# Reshaping a minibinder around Tyr12 of PhoB

Tyr12 of the bacterial phosphate regulon transcriptional regulatory protein PhoB offers a binder both an aromatic ring to lie against and a hydroxyl to hydrogen bond with.

Target sequence: MDLTPREFDLLYYFARHPGEVFSRLELLDRVWGYQHDGYEHTVNTHINRLRTKIERDPAEPDIILTVWGKGYKFAVERKEAQP

Starting minibinder, 67 residues: SPEAFIALLRRLVELAKGSKDKSESLARVAVHLMEAFEEDVEKGDMSEEEKEKLYKQFREIRKALNQ

The binder's first two helices meet a site that also includes target Phe8, Leu11, Arg16, Ile54 and Ile63. All structures and binding effects here are computed estimates, still to be confirmed by experiment. Each step modifies the working design, the best so far, and replacements are always in the binder.

## Step 1: Ala4 to Val, Phe5 to Leu, Phe37 to Leu

Ala4 rests on target Pro18, Phe5 on target Tyr12 and Ala15, and Phe37 on target Tyr12 and Arg16. Once all three replacements are introduced, predicted binding weakens.

No reliable pose emerges. Losing two rings around Tyr12 may hurt, but no single replacement can be blamed.

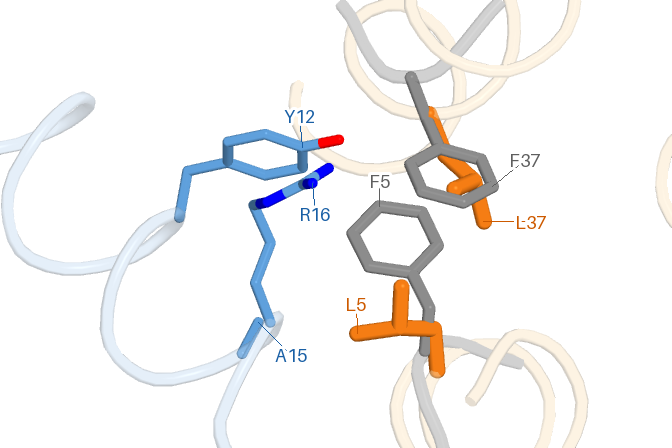
Phe5 to Leu and Phe37 to Leu near target Tyr12, Ala15 and Arg16, with old side chains gray, new ones orange and target residues blue. These views use one predicted model apiece and draw its polar contacts as dashes; the text counts only contacts that most of the models share.

## Step 2: Leu15 to Tyr, Ala36 to Gly

Leu15 in helix 1 touches target Ile63, while Ala36 in helix 2 meets target Phe8 and Tyr12. This pair likely makes a poorer binder than the working design, by prediction.

The binder's placement becomes uncertain. Tyrosine may be too bulky, or glycine may loosen the helix.

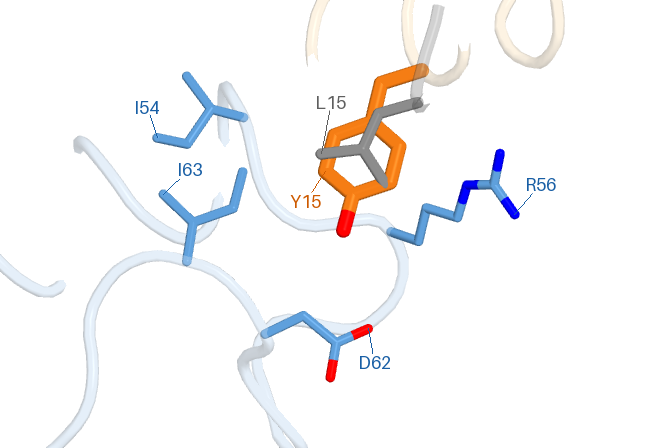
Leu15 to Tyr near target Ile54, Arg56, Asp62 and Ile63.

## Step 3: Leu33 to Lys

Leu33 in helix 2 nestles among target Phe8, Leu11 and Tyr12. Given lysine here, the model expects diminished binding.

It finds no convincing complex, plausibly because burying a charge in this nonpolar patch is costly.

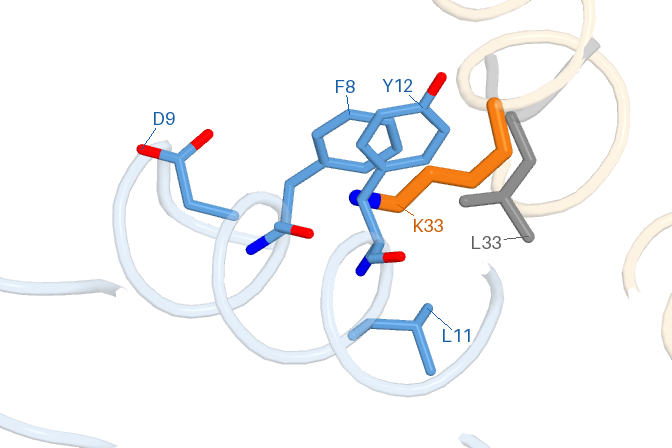
Leu33 to Lys, overlaid on the earlier pose, with target Phe8, Asp9, Leu11 and Tyr12.

## Step 4: Leu15 to Ile

Leu15 lies against target Ile63. With isoleucine introduced, the design becomes a much tighter predicted binder and takes over as the working design.

Ile15 now touches target Arg56, binder Arg11 gains contact with target Ile63, and binder Phe37 loses contact with target Tyr12. The two side chains are isomers, so branching nearer the backbone probably fits this target loop better.

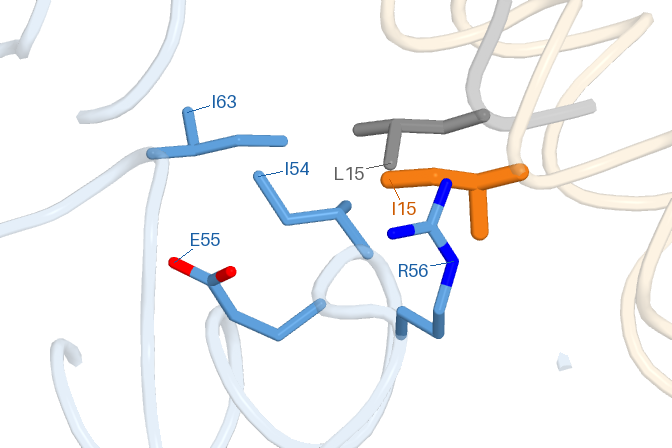
Leu15 to Ile near target Ile54, Glu55, Arg56 and Ile63.

## Step 5: Lys22 to Arg

Lys22 in helix 2 hydrogen bonds to the backbone of target Thr52 and Glu55 and leans on target Lys53. Arginine here is predicted to make a far poorer binder.

No dependable pose results. The charge is unchanged, and the contacts do not explain the loss.

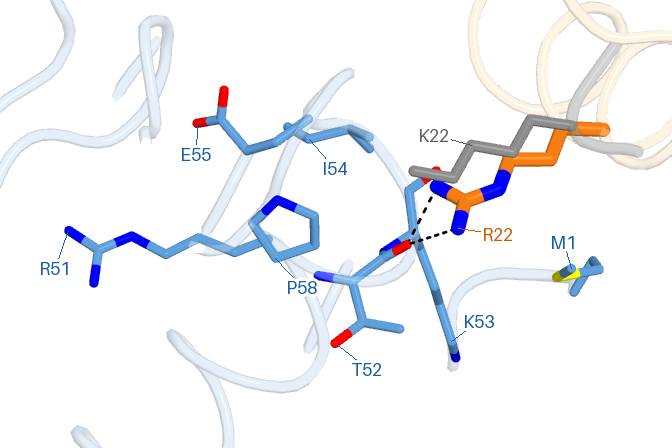
Lys22 to Arg near target Thr52, Lys53, Ile54 and Glu55.

## Step 6: His32 to Lys

His32 in helix 2 sits against target Phe8. Given lysine, binding is expected to diminish.

Lys32 still touches Phe8, but binder Arg11 loses its salt bridge to target Asp62. A compact ring may suit Phe8 better than a flexible, charged chain.

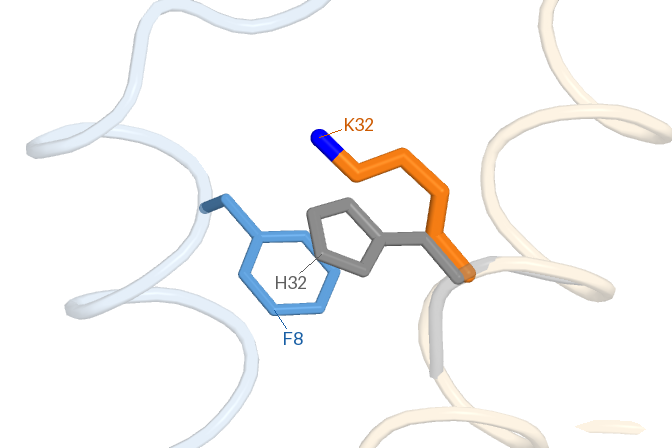
His32 to Lys beside target Phe8.

## Step 7: Leu12 to Lys, Phe37 to Lys

Binder Leu12 grazes target Ile54 and Ile63, and Phe37 rests on target Arg16. Once both lysines are in, modelled binding is far weaker.

The complex cannot be placed with confidence. One new charge would face nonpolar residues and the other a positive arginine, so either could be responsible.

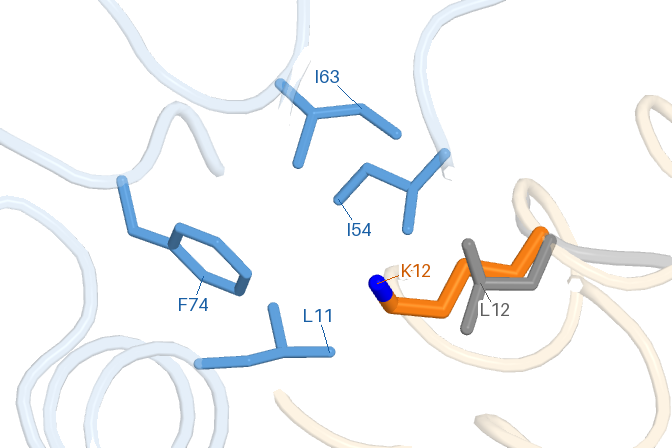
Leu12 to Lys, overlaid on the earlier pose, with target Leu11, Ile54, Ile63 and Phe74.

## Step 8: Lys22 to Arg, Phe37 to Tyr, Leu54 to Ile

Lys22 bonds to the backbone of target Thr52 and Glu55, Phe37 touches target Arg16, and binder Leu54 in helix 3 has no lasting target contact. The combination is predicted to be a better binder, and all three replacements enter the working design.

Arg22 hydrogen bonds to the backbone of target Lys53, Glu55 and Arg56, Tyr37 stays on Arg16, and binder Ile54 remains off the interface. Binder Phe5 also gains contact with Arg16, and binder Leu8 with target Ile63. Arginine's several donors suit backbone carbonyls, yet alone it fares badly in step 5, so its value apparently depends on the accompanying changes.

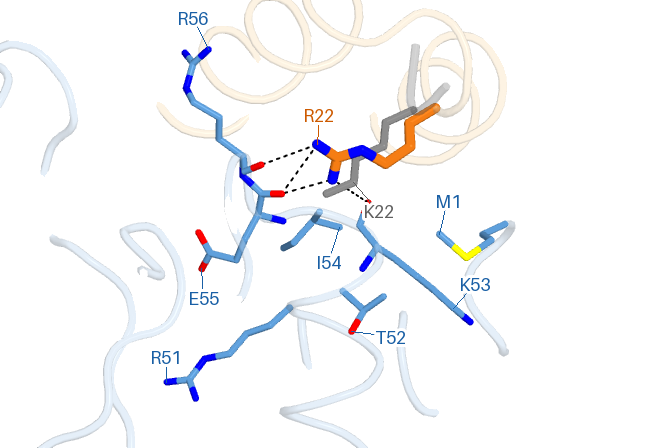
Lys22 to Arg near target Thr52, Lys53, Glu55 and Arg56.

## Step 9: His32 to Arg

His32 still contacts target Phe8. Given arginine, the model expects sharply diminished binding.

Arg32 keeps that contact and adds a hydrogen bond to the backbone of target Leu3. An extra bond is evidently not enough: as with lysine, a long cation may be costly beside this nonpolar patch.

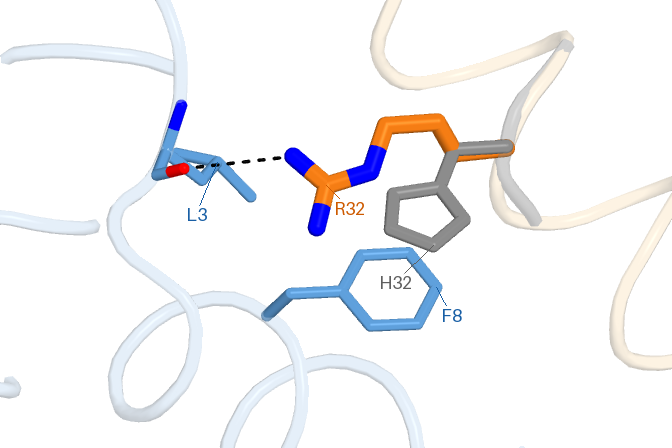
His32 to Arg near target Leu3 and Phe8.

## Step 10: Arg10 to Asn

Arg10 in helix 1 has no persistent partner on the target. With asparagine introduced, predicted binding is neither tighter nor weaker, and the working design keeps arginine.

Asn10 has no steady partner either, which probably explains the indifference.

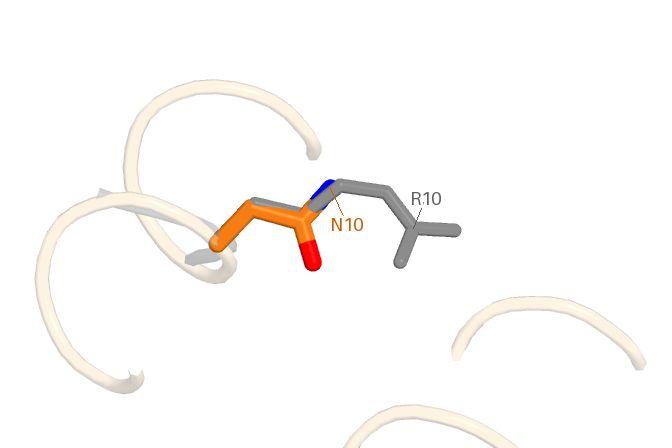
Arg10 to Asn, with no target residue close enough to draw.

## Step 11: Tyr37 to Asp

Tyr37 lies against target Arg16. Aspartate here is predicted to give a far poorer binder.

No trustworthy pose remains. Although aspartate offers an opposite charge, Arg16 seems to prefer a broad ring here, consistent with the losses in variants carrying leucine or lysine.

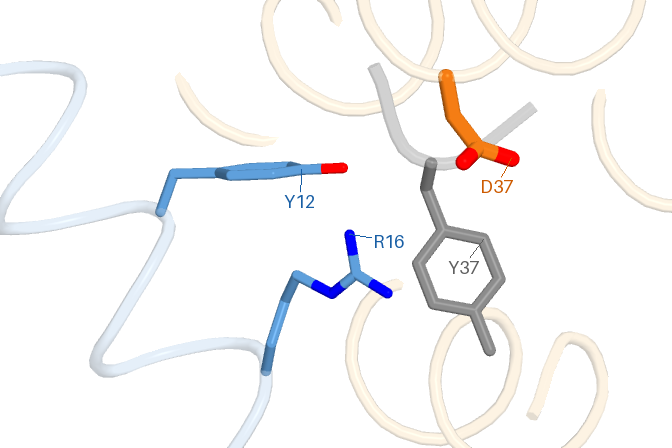
Tyr37 to Asp near target Tyr12 and Arg16.

## Step 12: Arg11 to Trp, Ser25 to His

Arg11 forms a salt bridge with target Asp62 and touches target Ile63, though it sits near the like charges of target Arg56 and Arg78. Ser25 contacts target Met1. Given both replacements, expected binding falls greatly.

Trp11 spreads over target Ile63, Ala75, Glu77 and Arg78, while His25 only brushes target Met1 and Lys53. Binder Leu8 trades Ile63 for target Ala15, and binder Ile15 and Val29 lose target Arg56 and Leu3, respectively. The added surface probably cannot repay these losses and the missing salt bridge.

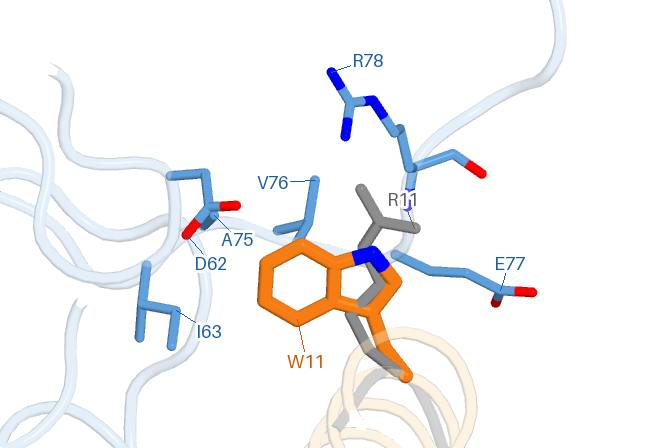
Arg11 to Trp, with the old binder overlaid on the new pose, near target Asp62, Ile63, Glu77 and Arg78.

## Step 13: Arg11 to Lys, Arg22 to Asn

Arg11 pairs with target Asp62, and Arg22 bonds to the backbone of target Lys53, Glu55 and Arg56. Once both are replaced, computed binding is much weaker.

The pose is uncertain. Shorter side chains with fewer donors may fail to reach these partners, though the two effects cannot be separated.

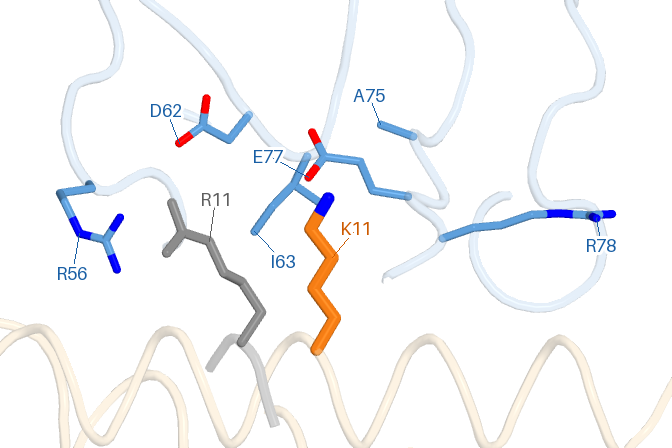
Arg11 to Lys near target Arg56, Asp62, Ile63 and Arg78.

## Step 14: Leu33 to Gln

Leu33 contacts target Phe8, Leu11 and Tyr12. With glutamine, the prediction is a far poorer binder than the working design.

Again no reliable complex forms in the model. Since neutral glutamine and charged lysine both lose, this patch likely needs a nonpolar partner.

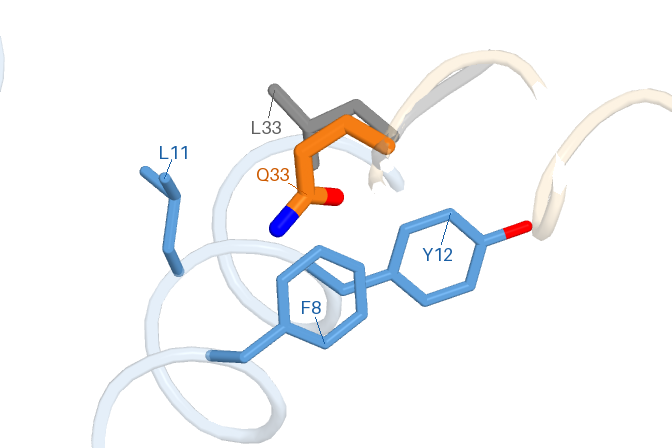
Leu33 to Gln, overlaid on the earlier pose, with target Phe8, Leu11 and Tyr12.

## Step 15: Arg11 to Trp, Ser25 to Tyr, Val29 to Tyr

Arg11 engages target Asp62 and Ile63, Ser25 target Met1, and Val29 target Leu3. Given three aromatic replacements, the model expects greatly diminished binding.

Trp11 covers the same residues as in step 12 and bonds to the backbone of target Arg78. Tyr25 touches Met1, while Tyr29 bonds to the Met1 backbone and contacts target Leu3 and Ile54. The pose shifts: binder Arg22 gains a salt bridge to Asp62 but loses its bond to target Lys53, and binder Leu8 and Ile15 leave target Ile63 and Arg56. The large rings may push the helices out of their better fit.

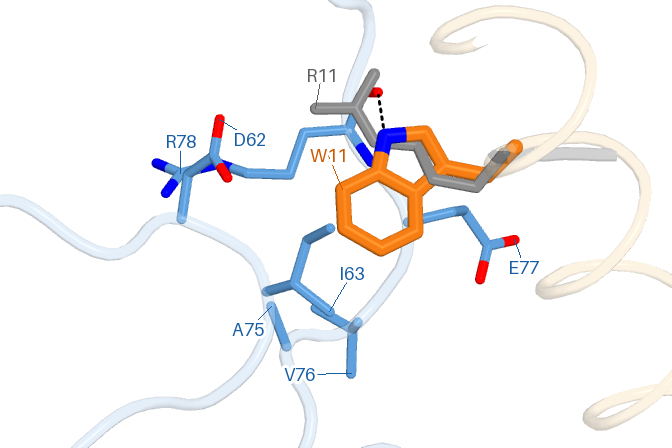
Arg11 to Trp, with the old binder overlaid on the new pose, near target Asp62, Ile63, Ala75 and Arg78.

## Step 16: Glu14 to Trp, Asp40 to Trp

Glu14 forms a salt bridge with target Arg56. Asp40 forms another with target Arg16 and hydrogen bonds to target Tyr12. Once both tryptophans are introduced, predicted binding is far weaker.

No credible pose is found. Removing two acids that pair with arginines is a likely cause, as is crowding.

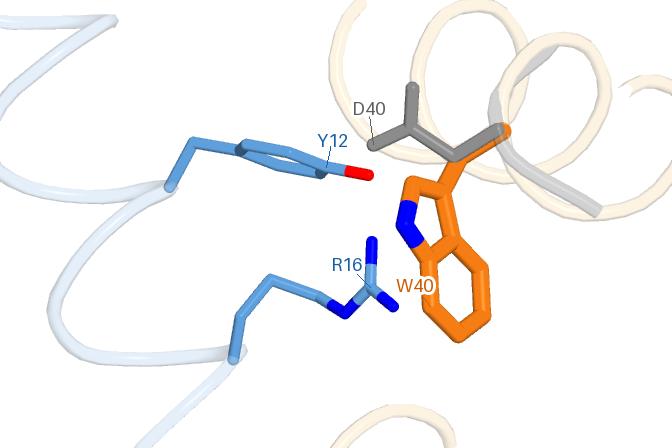
Asp40 to Trp, overlaid on the earlier pose, with target Tyr12 and Arg16.

## Step 17: Val29 to Thr, Ile61 to Val

Val29 in helix 2 touches target Leu3, while Ile61 in helix 3 has no stable target contact. The pair is predicted to make a better binder, and both join the working design.

Thr29 keeps the Leu3 contact, Val61 stays off the interface, and binder Leu8 gains contact with target Leu11. Threonine has valine's shape plus a hydroxyl, which may suit the site's edge, but the contacts do not show which replacement helps.

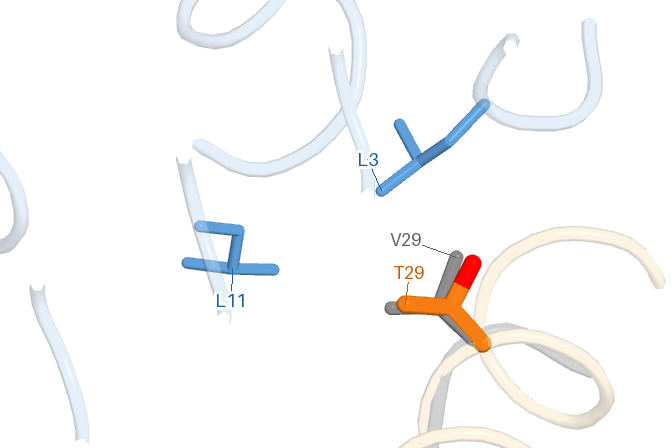
Val29 to Thr near target Leu3 and Leu11.

## Step 18: Phe5 to Glu, Asp21 to Glu

Phe5 covers target Tyr12, Ala15 and Arg16, whereas Asp21 has no regular target partner. Given both glutamates, expected binding drops steeply.

Glu5 holds no steady contact, and Glu21 only skims target Met1. Binder Leu33 loses target Leu11, and binder Ala36 loses its backbone hydrogen bond to Tyr12. Removing the ring probably loosens this cluster, although that change is not tested alone.

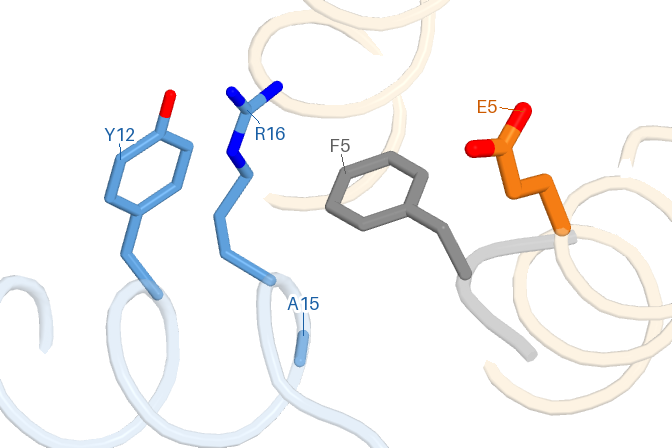
Phe5 to Glu near target Tyr12, Ala15 and Arg16.

## What PhoB wants from a binder

The best design is that of step 17, predicted to bind far better than the start. It carries Leu15 to Ile, Lys22 to Arg, Val29 to Thr, Phe37 to Tyr, Leu54 to Ile and Ile61 to Val.

Final sequence: SPEAFIALLRRLVEIAKGSKDRSESLARTAVHLMEAYEEDVEKGDMSEEEKEKIYKQFREVRKALNQ

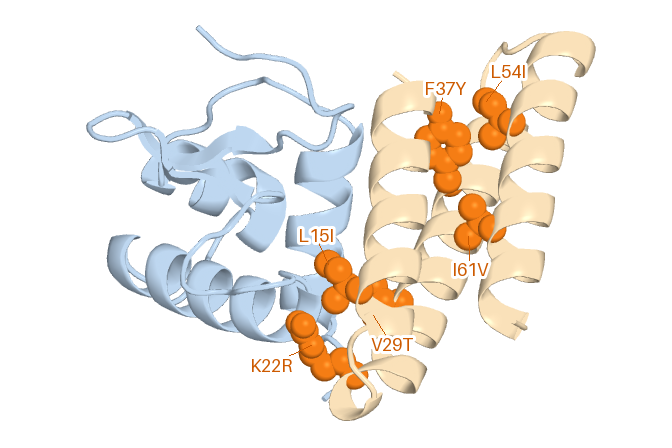
The final complex, with the target pale blue, the binder pale orange and side chains that differ from the start as orange spheres.

The predictions favor a nonpolar core over target Phe8, Leu11 and Tyr12, built from binder Phe5, Leu8, Leu33 and Ala36. They also favor histidine at binder position 32 and an aromatic ring at 37 against target Arg16. Branched isoleucine fits position 15, and a small branched residue fits 29.

Around this core, the favored design pairs binder Arg11 with target Asp62, Glu14 with target Arg56, Arg28 with target Asp2, and Asp40 with target Arg16 and Tyr12. Binder Arg22 bonds to the backbone of target Thr52, Lys53 and Glu55, but is favored only alongside its companion replacements.

The predictions argue against polar residues at 33, charges at 5 or 37, long cations at 32, and bulky rings in place of salt bridges, even when those rings touch more of the target.